The target was a bacterial protein containing a LysR-type helix-turn-helix domain, and the binder was a nanobody.

Target sequence: MNLDWYYTFLVLSKHLNYHRASEELFLTEPTLHQQIKKLEKHLQVNLFETVGRNLTLTPTGREFIPIVKKIITTYEDGIKKYN

Starting nanobody: QVQLVESGGGLVQAGDSLRLSCAASGRTALIDFIAWFRQAPGKEREFVAAINWDDGSTYYADSVRGRFTISKDNAKNTVNLRMNSLKSEDTAIYYCAALVTWEGYSVSPEDDMRYWGQGTQVTVSS

A model of the two together, with the target as the first chain:
């Protein structure tokens, strides 16, 4: 599991567009797809789905946003404590 | 992991306009809201205005409603505060701050802010 996968999730959740998210992250679209698929497999859930031509968040994906923000900020706080 | 840098402060005359900018960098997808606060000498820091990072909804303190406008430039990850009809009472250090997760409901929105800029001085002479 990798914190980068969590941040990638947040960026994709914001844009709901692989191209725009890949531009912000400075990743290729295949790499971005791979990180999201690895995250979903690790969690054994679907966070995104395609409805027609649109990428959307699943209900689980929407609920995961505040959780991921807490994961990242808690990690930041932990690192500061030991530096 | 998010850095905020304010700019645009200065000395102006009452009735003038001034534009402050807050540039956000780093992991900006963490941000829910960017807000402006100000602190006048001898006073507590107070809320001025806020903008939802994603949908652009805006919020204003009563003391500035109708005079100040907050906006976001998505291409530059910059939030602007245009201050019109400035009064001597607007003299303060202005701070940009970022809210990461809306947990509620805080009585003081200042306490919910995770990242803060260094501040920029605005001085309004009569």
């Amino acid at each position: 599991m990798n914190l980068d996968w969590y941040y990638t999730f947040l960026v994709l959740s914001k844009h709901l567009n692989y191209h725009r998210a890949s531009e912000e992250l400075f990743l290729t679209e295949p790499t971005l797809h791979q990180q999201i698929k690895k995250l979903e497999k690790h969690l054994q859930v679907n966070l995104f789905e395609t409805v027609g031509r649109n990428l959307t968040l699943t209900p689980t994906g929407r609920e995961f946003i505040p959780i991921v923000k807490k994961i990242i900020t808690t990690y930041e706080d932990g690192i500061k404590k030991y530096n | 992991q998010v850095q905020l840098v304010e700019s645009g402060g200065g000395l102006v005359q009452a009735g003038d306009s001034l534009r402050l900018s807050c540039a956000a960098s780093g992991r900006t997808a963490l941000i829910d809201f960017i807000a402006w606060f100000r602190q006048a000498p001898g006073k507590e820091r107070e809320f001025v205005a806020a903008i939802n990072w994603d949908d652009g909804s805006t919020y204003y303190a009563d003391s500035v409603r109708g005079r100040f406008t907050i906006s976001k430039d998505n291409a530059k990850n910059t939030v602007n505060l245009r201050m019109n009809s400035l009064k001597s009472e607007d003299t303060a250090i202005y701070y940009c701050a970022a809210l990461v997760t809306w947990e509620g409901y805080s009585v003081s929105p200042e306490d919910d802010m995770r990242y803060w800029g260094q501040g920029t001085q605005v001085t309004v002479s009569s």

The site lay on target helices, spanning L3 to K14, E24, and P66 to K80. Numbering is sequential along each chain rather than by an antibody scheme. Binding was never measured, so every structure and outcome here is a computed prediction.

Each mutant was compared with the parent sequence, the best design up to that point. All mutations were in the nanobody, at positions in CDR1 (26 to 34), CDR2 (53 and 54) or CDR3 (99 to 115).

## Mutant 1

With R to L at position 27, L to Y at 30 and E to W at 103, the mutant ranked far worse. It could not be docked reliably. In the parent, R27 had formed a salt bridge with target D4, L30 had rested against target K69 and I72, and E103 had paired with target K70. Neither leucine nor tryptophan could supply the lost charges.

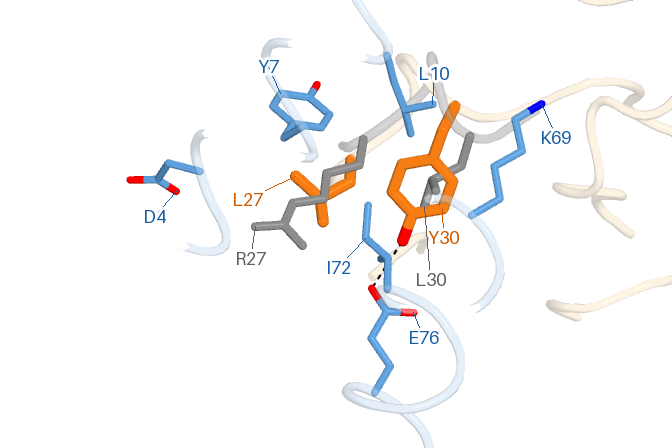
L to Y at position 30 and R to L at 27, with old side chains gray, new ones orange, and target residues including D4, Y7 and I72 blue. Dashes in these pictures mark polar contacts in a single prediction; the text goes by what most predictions agree on, which may be fewer bonds.

## Mutant 2

F to L at position 33, Y to K at 105 and R to Y at 114 ranked better, giving a new parent sequence. Y114 kept arginine's hydrogen bond to the target T73 backbone, but traded salt bridges with target E76 and D77 for packing and hydrogen bonding with D77. Tyrosine's ring and hydroxyl suit both jobs. Positions 33 and 105 made no lasting contact before or after, yet could have contributed indirectly.

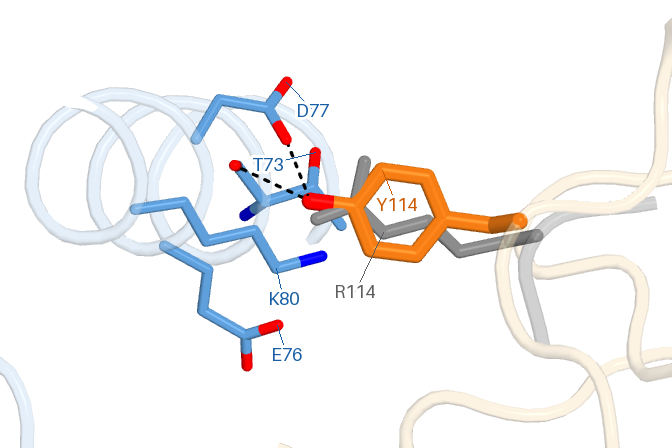
R to Y at position 114, with target T73, E76 and D77.

## Mutant 3

G to L at position 26, V to Q at 100 and T to E at 101 proved far inferior by the score. No dependable pose emerged. G26 and T101 had only grazed the target, whereas V100 had nestled against target K69 and T73, a spot perhaps unsuited to a longer, polar glutamine.

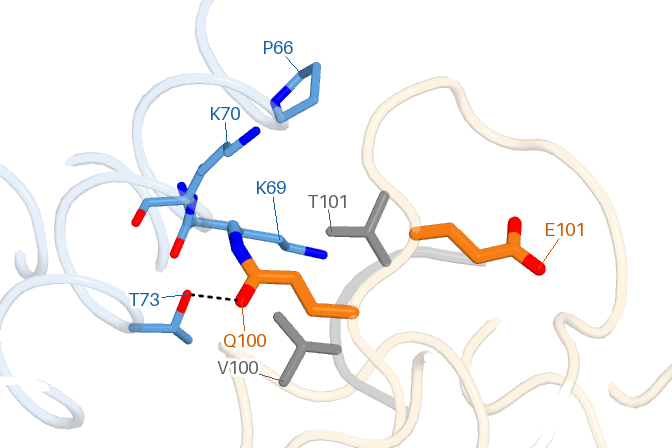
V to Q at position 100 and T to E at 101, with target P66, K69 and T73.

## Mutant 4

Combining G to W at position 26, V to N at 100 and Y to N at 115 ranked far worse. The binding mode became uncertain. Asparagine is more polar than valine and probably too short to reproduce Y115's hydrogen bond to target E76, while losing glycine may have constrained CDR1.

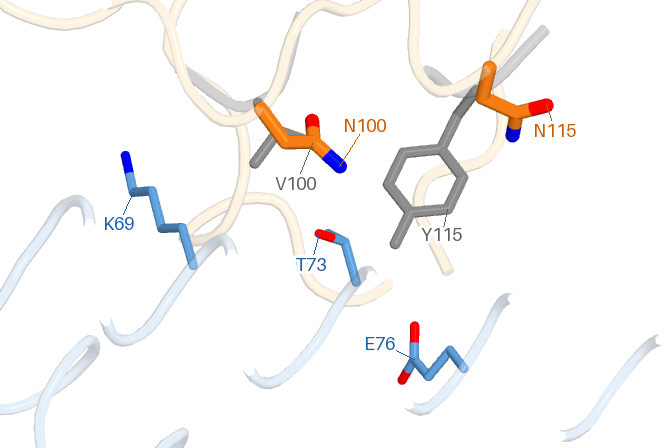
V to N at position 100 and Y to N at 115, with target K69, T73 and E76.

## Mutant 5

The mutant carrying G to R at position 26, R to I at 27 and D to L at 54 was far inferior by the score. None of the new residues held a contact, so arginine at 26 did not inherit the bridge to target D4. Binder T28 and A29 lost their backbone hydrogen bonds to target Y7, and T28 bonded to target K14 instead, suggesting CDR1 had shifted.

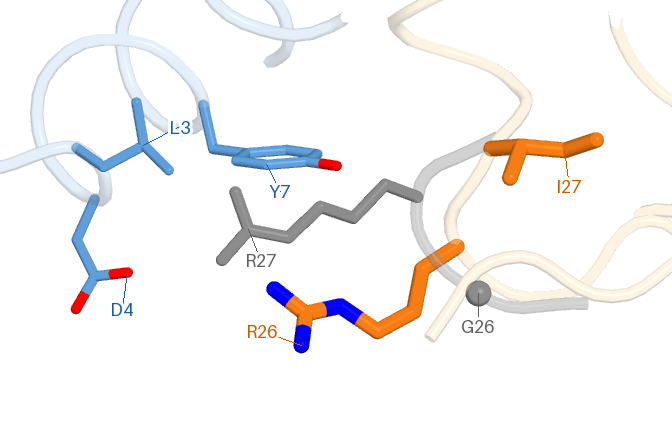
R to I at position 27 and G to R at 26, with target L3, D4 and Y7.

## Mutant 6

L to G at position 99, T to V at 101 and Y to K at 114 ranked worse. V101 gained packing on target K70, and K114 formed a salt bridge with target D77. However, the hydrogen bonds from position 114 to the target T73 backbone and from V100's backbone to target K69 disappeared. A flexible glycine next to V100 may have loosened the loop.

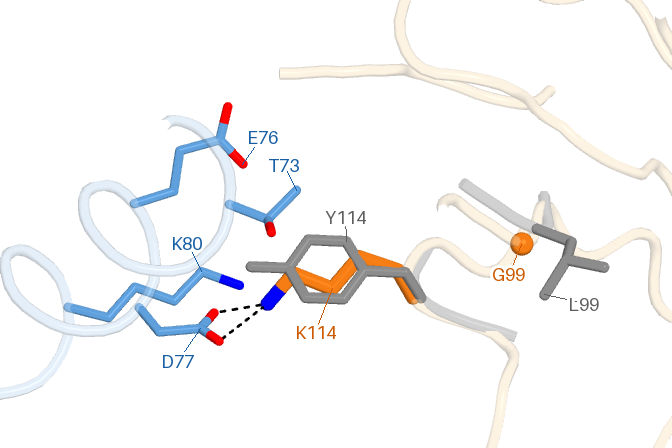
Y to K at position 114 and L to G at 99, with target T73, E76 and D77.

## Mutant 7

After L to M at position 30, V to L at 100 and Y to D at 114, the design ranked far worse. M30 leaned on target Y7 instead of L10, and L100 kept its backbone hydrogen bond but lost valine's packing. D114 held no contact, plausibly repelled by target E76 and D77. Binder R27 swapped target D4 for E76, and Y115 lost its bond to E76.

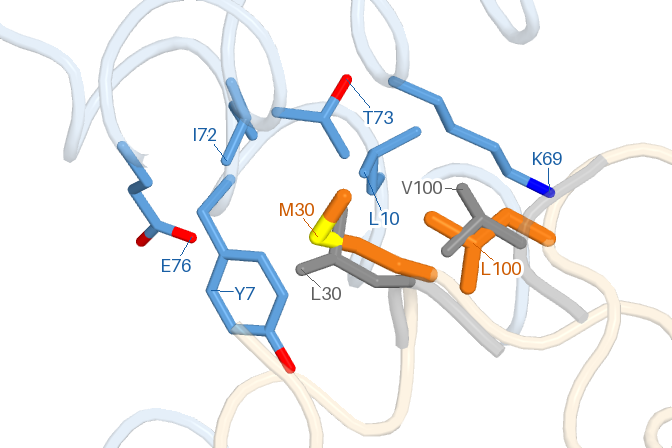
L to M at position 30 and V to L at 100, with target Y7, L10, K69 and T73.

## Mutant 8

R to Y at position 27, T to K at 101 and Y to E at 114 together were far inferior by the score. The complex had no trustworthy pose. Charge offered a possible explanation: the cation serving target D4 was gone, and an anion had replaced the tyrosine beside target D77.

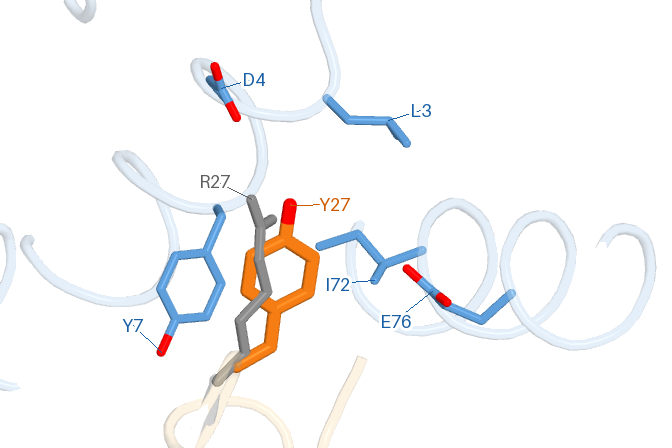
R to Y at position 27, with target D4, Y7 and E76.

## Mutant 9

Next came R to K at position 27, A to G at 29 and Y to I at 114, which ranked far worse. K27 stayed on target Y7 but paired with E76 rather than D4. G29 retained the backbone hydrogen bond to Y7 while losing the packing on target Y7 and V11 that alanine's methyl had offered. I114, lacking a polar tip, made no stable contact.

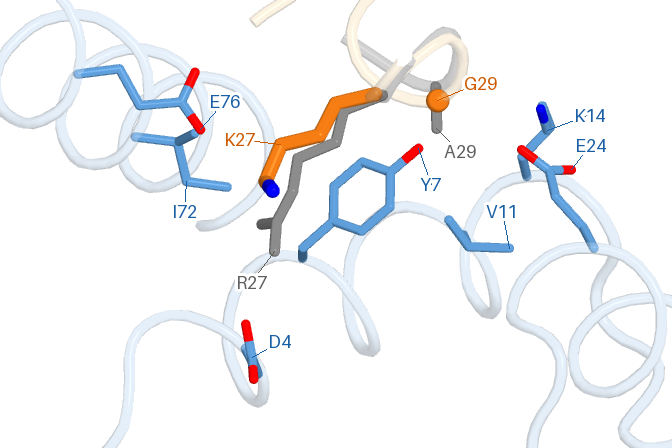
A to G at position 29 and R to K at 27, with target D4, Y7, V11 and E76.

## Mutant 10

L to I at position 30, V to Y at 100 and Y to N at 115 left the mutant far inferior by the score. Its placement was unreliable. Tyrosine may have crowded valine's spot by target K69 and T73, and position 115 again lost the side chain that had reached target E76.

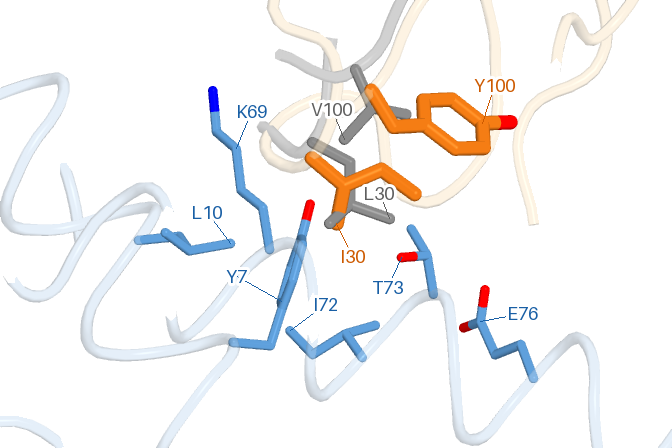
L to I at position 30 and V to Y at 100, with target L10, K69, I72 and T73.

## Mutant 11

With L to I at position 30, E to D at 103 and Y to R at 114, the mutant ranked about level, so the parent sequence stayed. I30 reproduced leucine's contacts with target L10, K69 and I72, hinting that the other mutations had hurt mutant 10. Position 103, already out of steady contact, remained so. R114 restored the salt bridges to target E76 and D77, so arginine and tyrosine both seemed acceptable there.

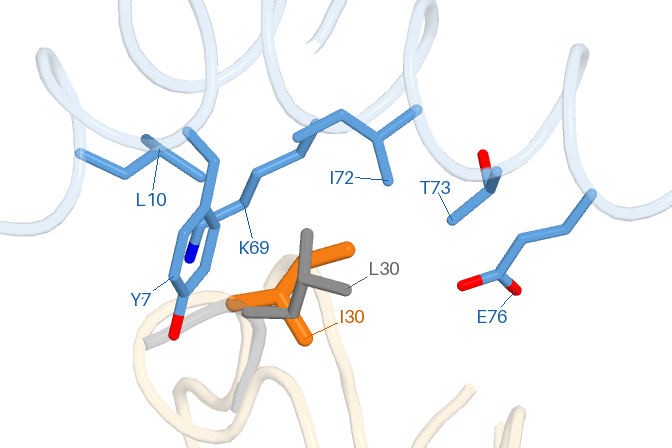
L to I at position 30, with target L10, K69 and I72.

## Mutant 12

I to V at position 34, P to T at 109 and M to Y at 113 were jointly superior by the score and became part of the parent sequence. None of these positions touched the target consistently, before or after. Binder Y115 gained packing against target E76, possibly through a subtle reshaping of CDR3.

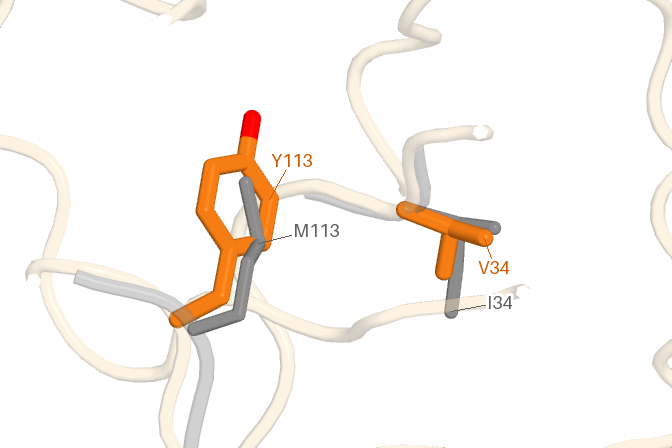
I to V at position 34 and M to Y at 113, with no target residue close enough to draw.

## Mutant 13

Introducing R to H at position 27, L to R at 30 and T to Q at 101 ranked far worse. No convincing pose was found. Histidine, short and mostly neutral, was a doubtful partner for target D4, and R30 brought charge to a position that had faced hydrophobic target L10 and I72 and positive K69.

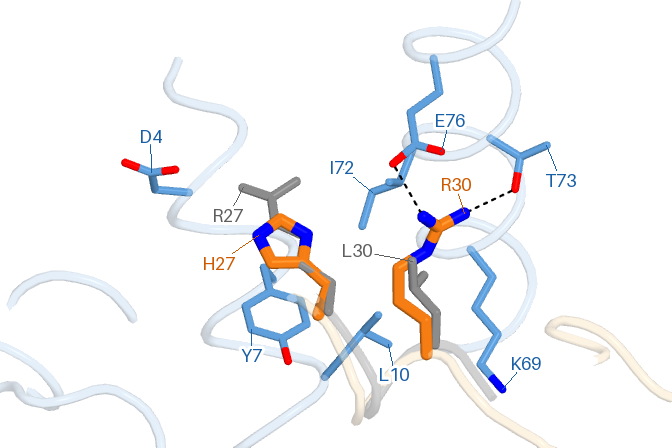
L to R at position 30 and R to H at 27, with target D4, L10, K69 and I72.

## Mutant 14

R to I at position 27, L to Q at 30 and V to H at 100 came out far inferior by the score. Docking was again uncertain. The mutant lacked the charge that had paired with target D4, and both aliphatic residues flanking target K69 had turned polar, probably a poor match for that lysine's hydrocarbon stem.

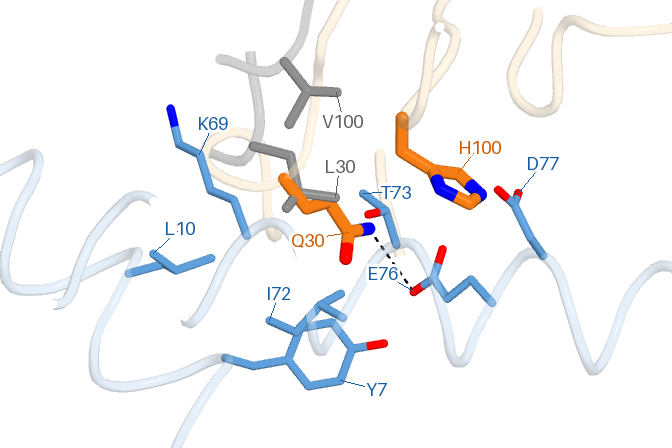
L to Q at position 30 and V to H at 100, with target K69, I72 and T73.

## Mutant 15

I to L at position 31, W to L at 53 and Y to M at 113 ranked worse. Position 31 still only brushed target K69, and the other two stayed out of steady contact. Binder Y115 lost its packing on target E76, consistent with Y113 supporting it, though the reversion was not tested alone.

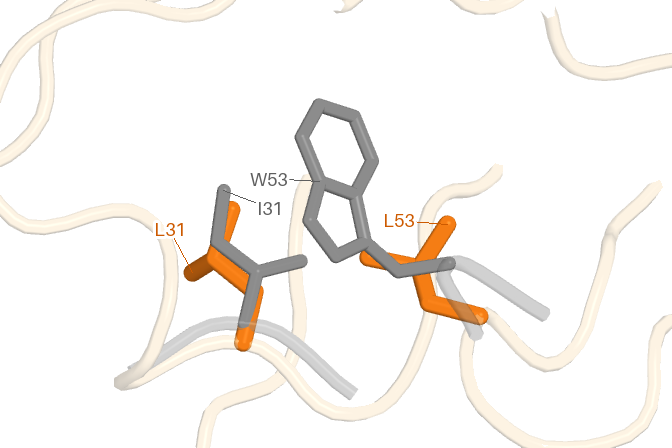
I to L at position 31 and W to L at 53, with no target residue near enough to show.

## Mutant 16

For L to V at position 30, D to S at 54 and V to I at 100, the result was far inferior by the score. I100 preserved valine's contacts, but the shorter V30 lost packing on target L10 and K69, keeping I72. Position 54 gave up a faint touch on target K14, and Y115's packing on target E76 vanished even with Y113 present.

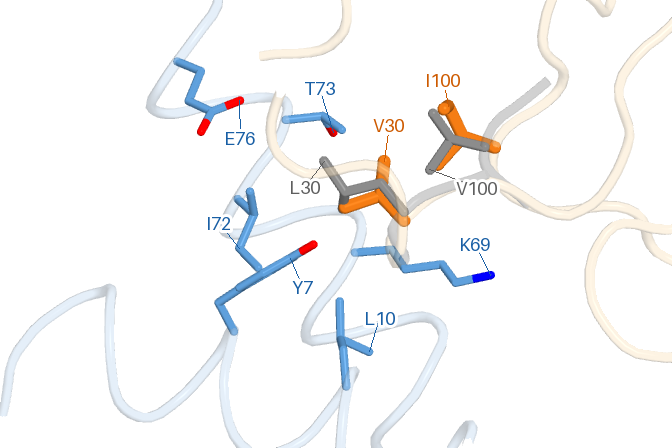
L to V at position 30 and V to I at 100, with target L10, K69, I72 and T73.

## Mutant 17

A to W at position 29, T to S at 101 and Y to K at 114 ranked far worse. The model could not place the nanobody with confidence. A29 had sat against target Y7 and V11, where tryptophan probably lacked room, although K114 had also featured in an earlier inferior mutant.

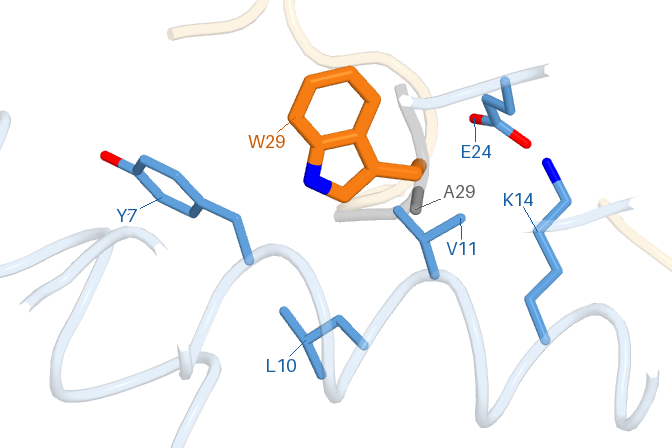
A to W at position 29, with target Y7, L10 and V11.

## What the target wanted

The best design was mutant 12, which also carried the mutations of mutant 2. It ranked far better than the start and had a confidently predicted interface.

Final nanobody: QVQLVESGGGLVQAGDSLRLSCAASGRTALIDLVAWFRQAPGKEREFVAAINWDDGSTYYADSVRGRFTISKDNAKNTVNLRMNSLKSEDTAIYYCAALVTWEGKSVSTEDDYYYWGQGTQVTVSS

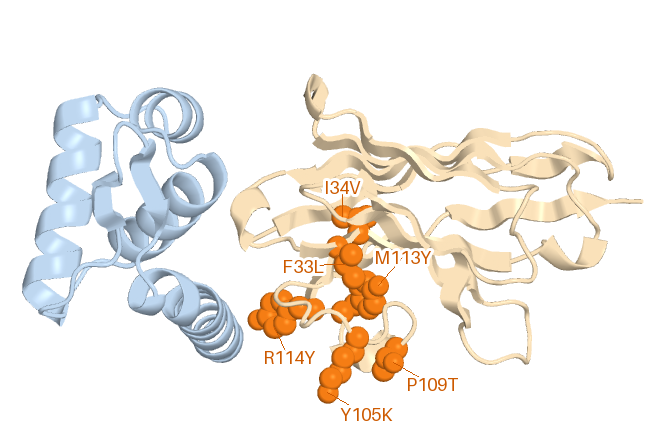
The whole final complex, with the target pale blue, the nanobody pale orange and side chains differing from the start as orange spheres.

Because mutations came in groups, the preferences at individual positions remained inferences. In CDR1, the predictions favored arginine at 27 for target D4 and Y7, a small alanine at 29 against target Y7 and V11, and leucine or isoleucine at 30 against target L10, K69 and I72. The T28 and A29 backbones hydrogen bonded to target Y7, while D32, never varied, paired with target K69.

In CDR3, they favored a compact hydrophobic valine at 100 against target K69 and T73, tyrosine or arginine at 114 to reach the target T73 backbone and D77, and tyrosine at 115 for target E76, which framework Q1 also contacted. Both gains included mutations outside the interface, making such positions worth exploring. The predictions argued against replacing R27, adding bulk at 29, putting polar residues at 30 or 100, shortening Y115, or placing an acid at 114 beside the target's own acidic patch.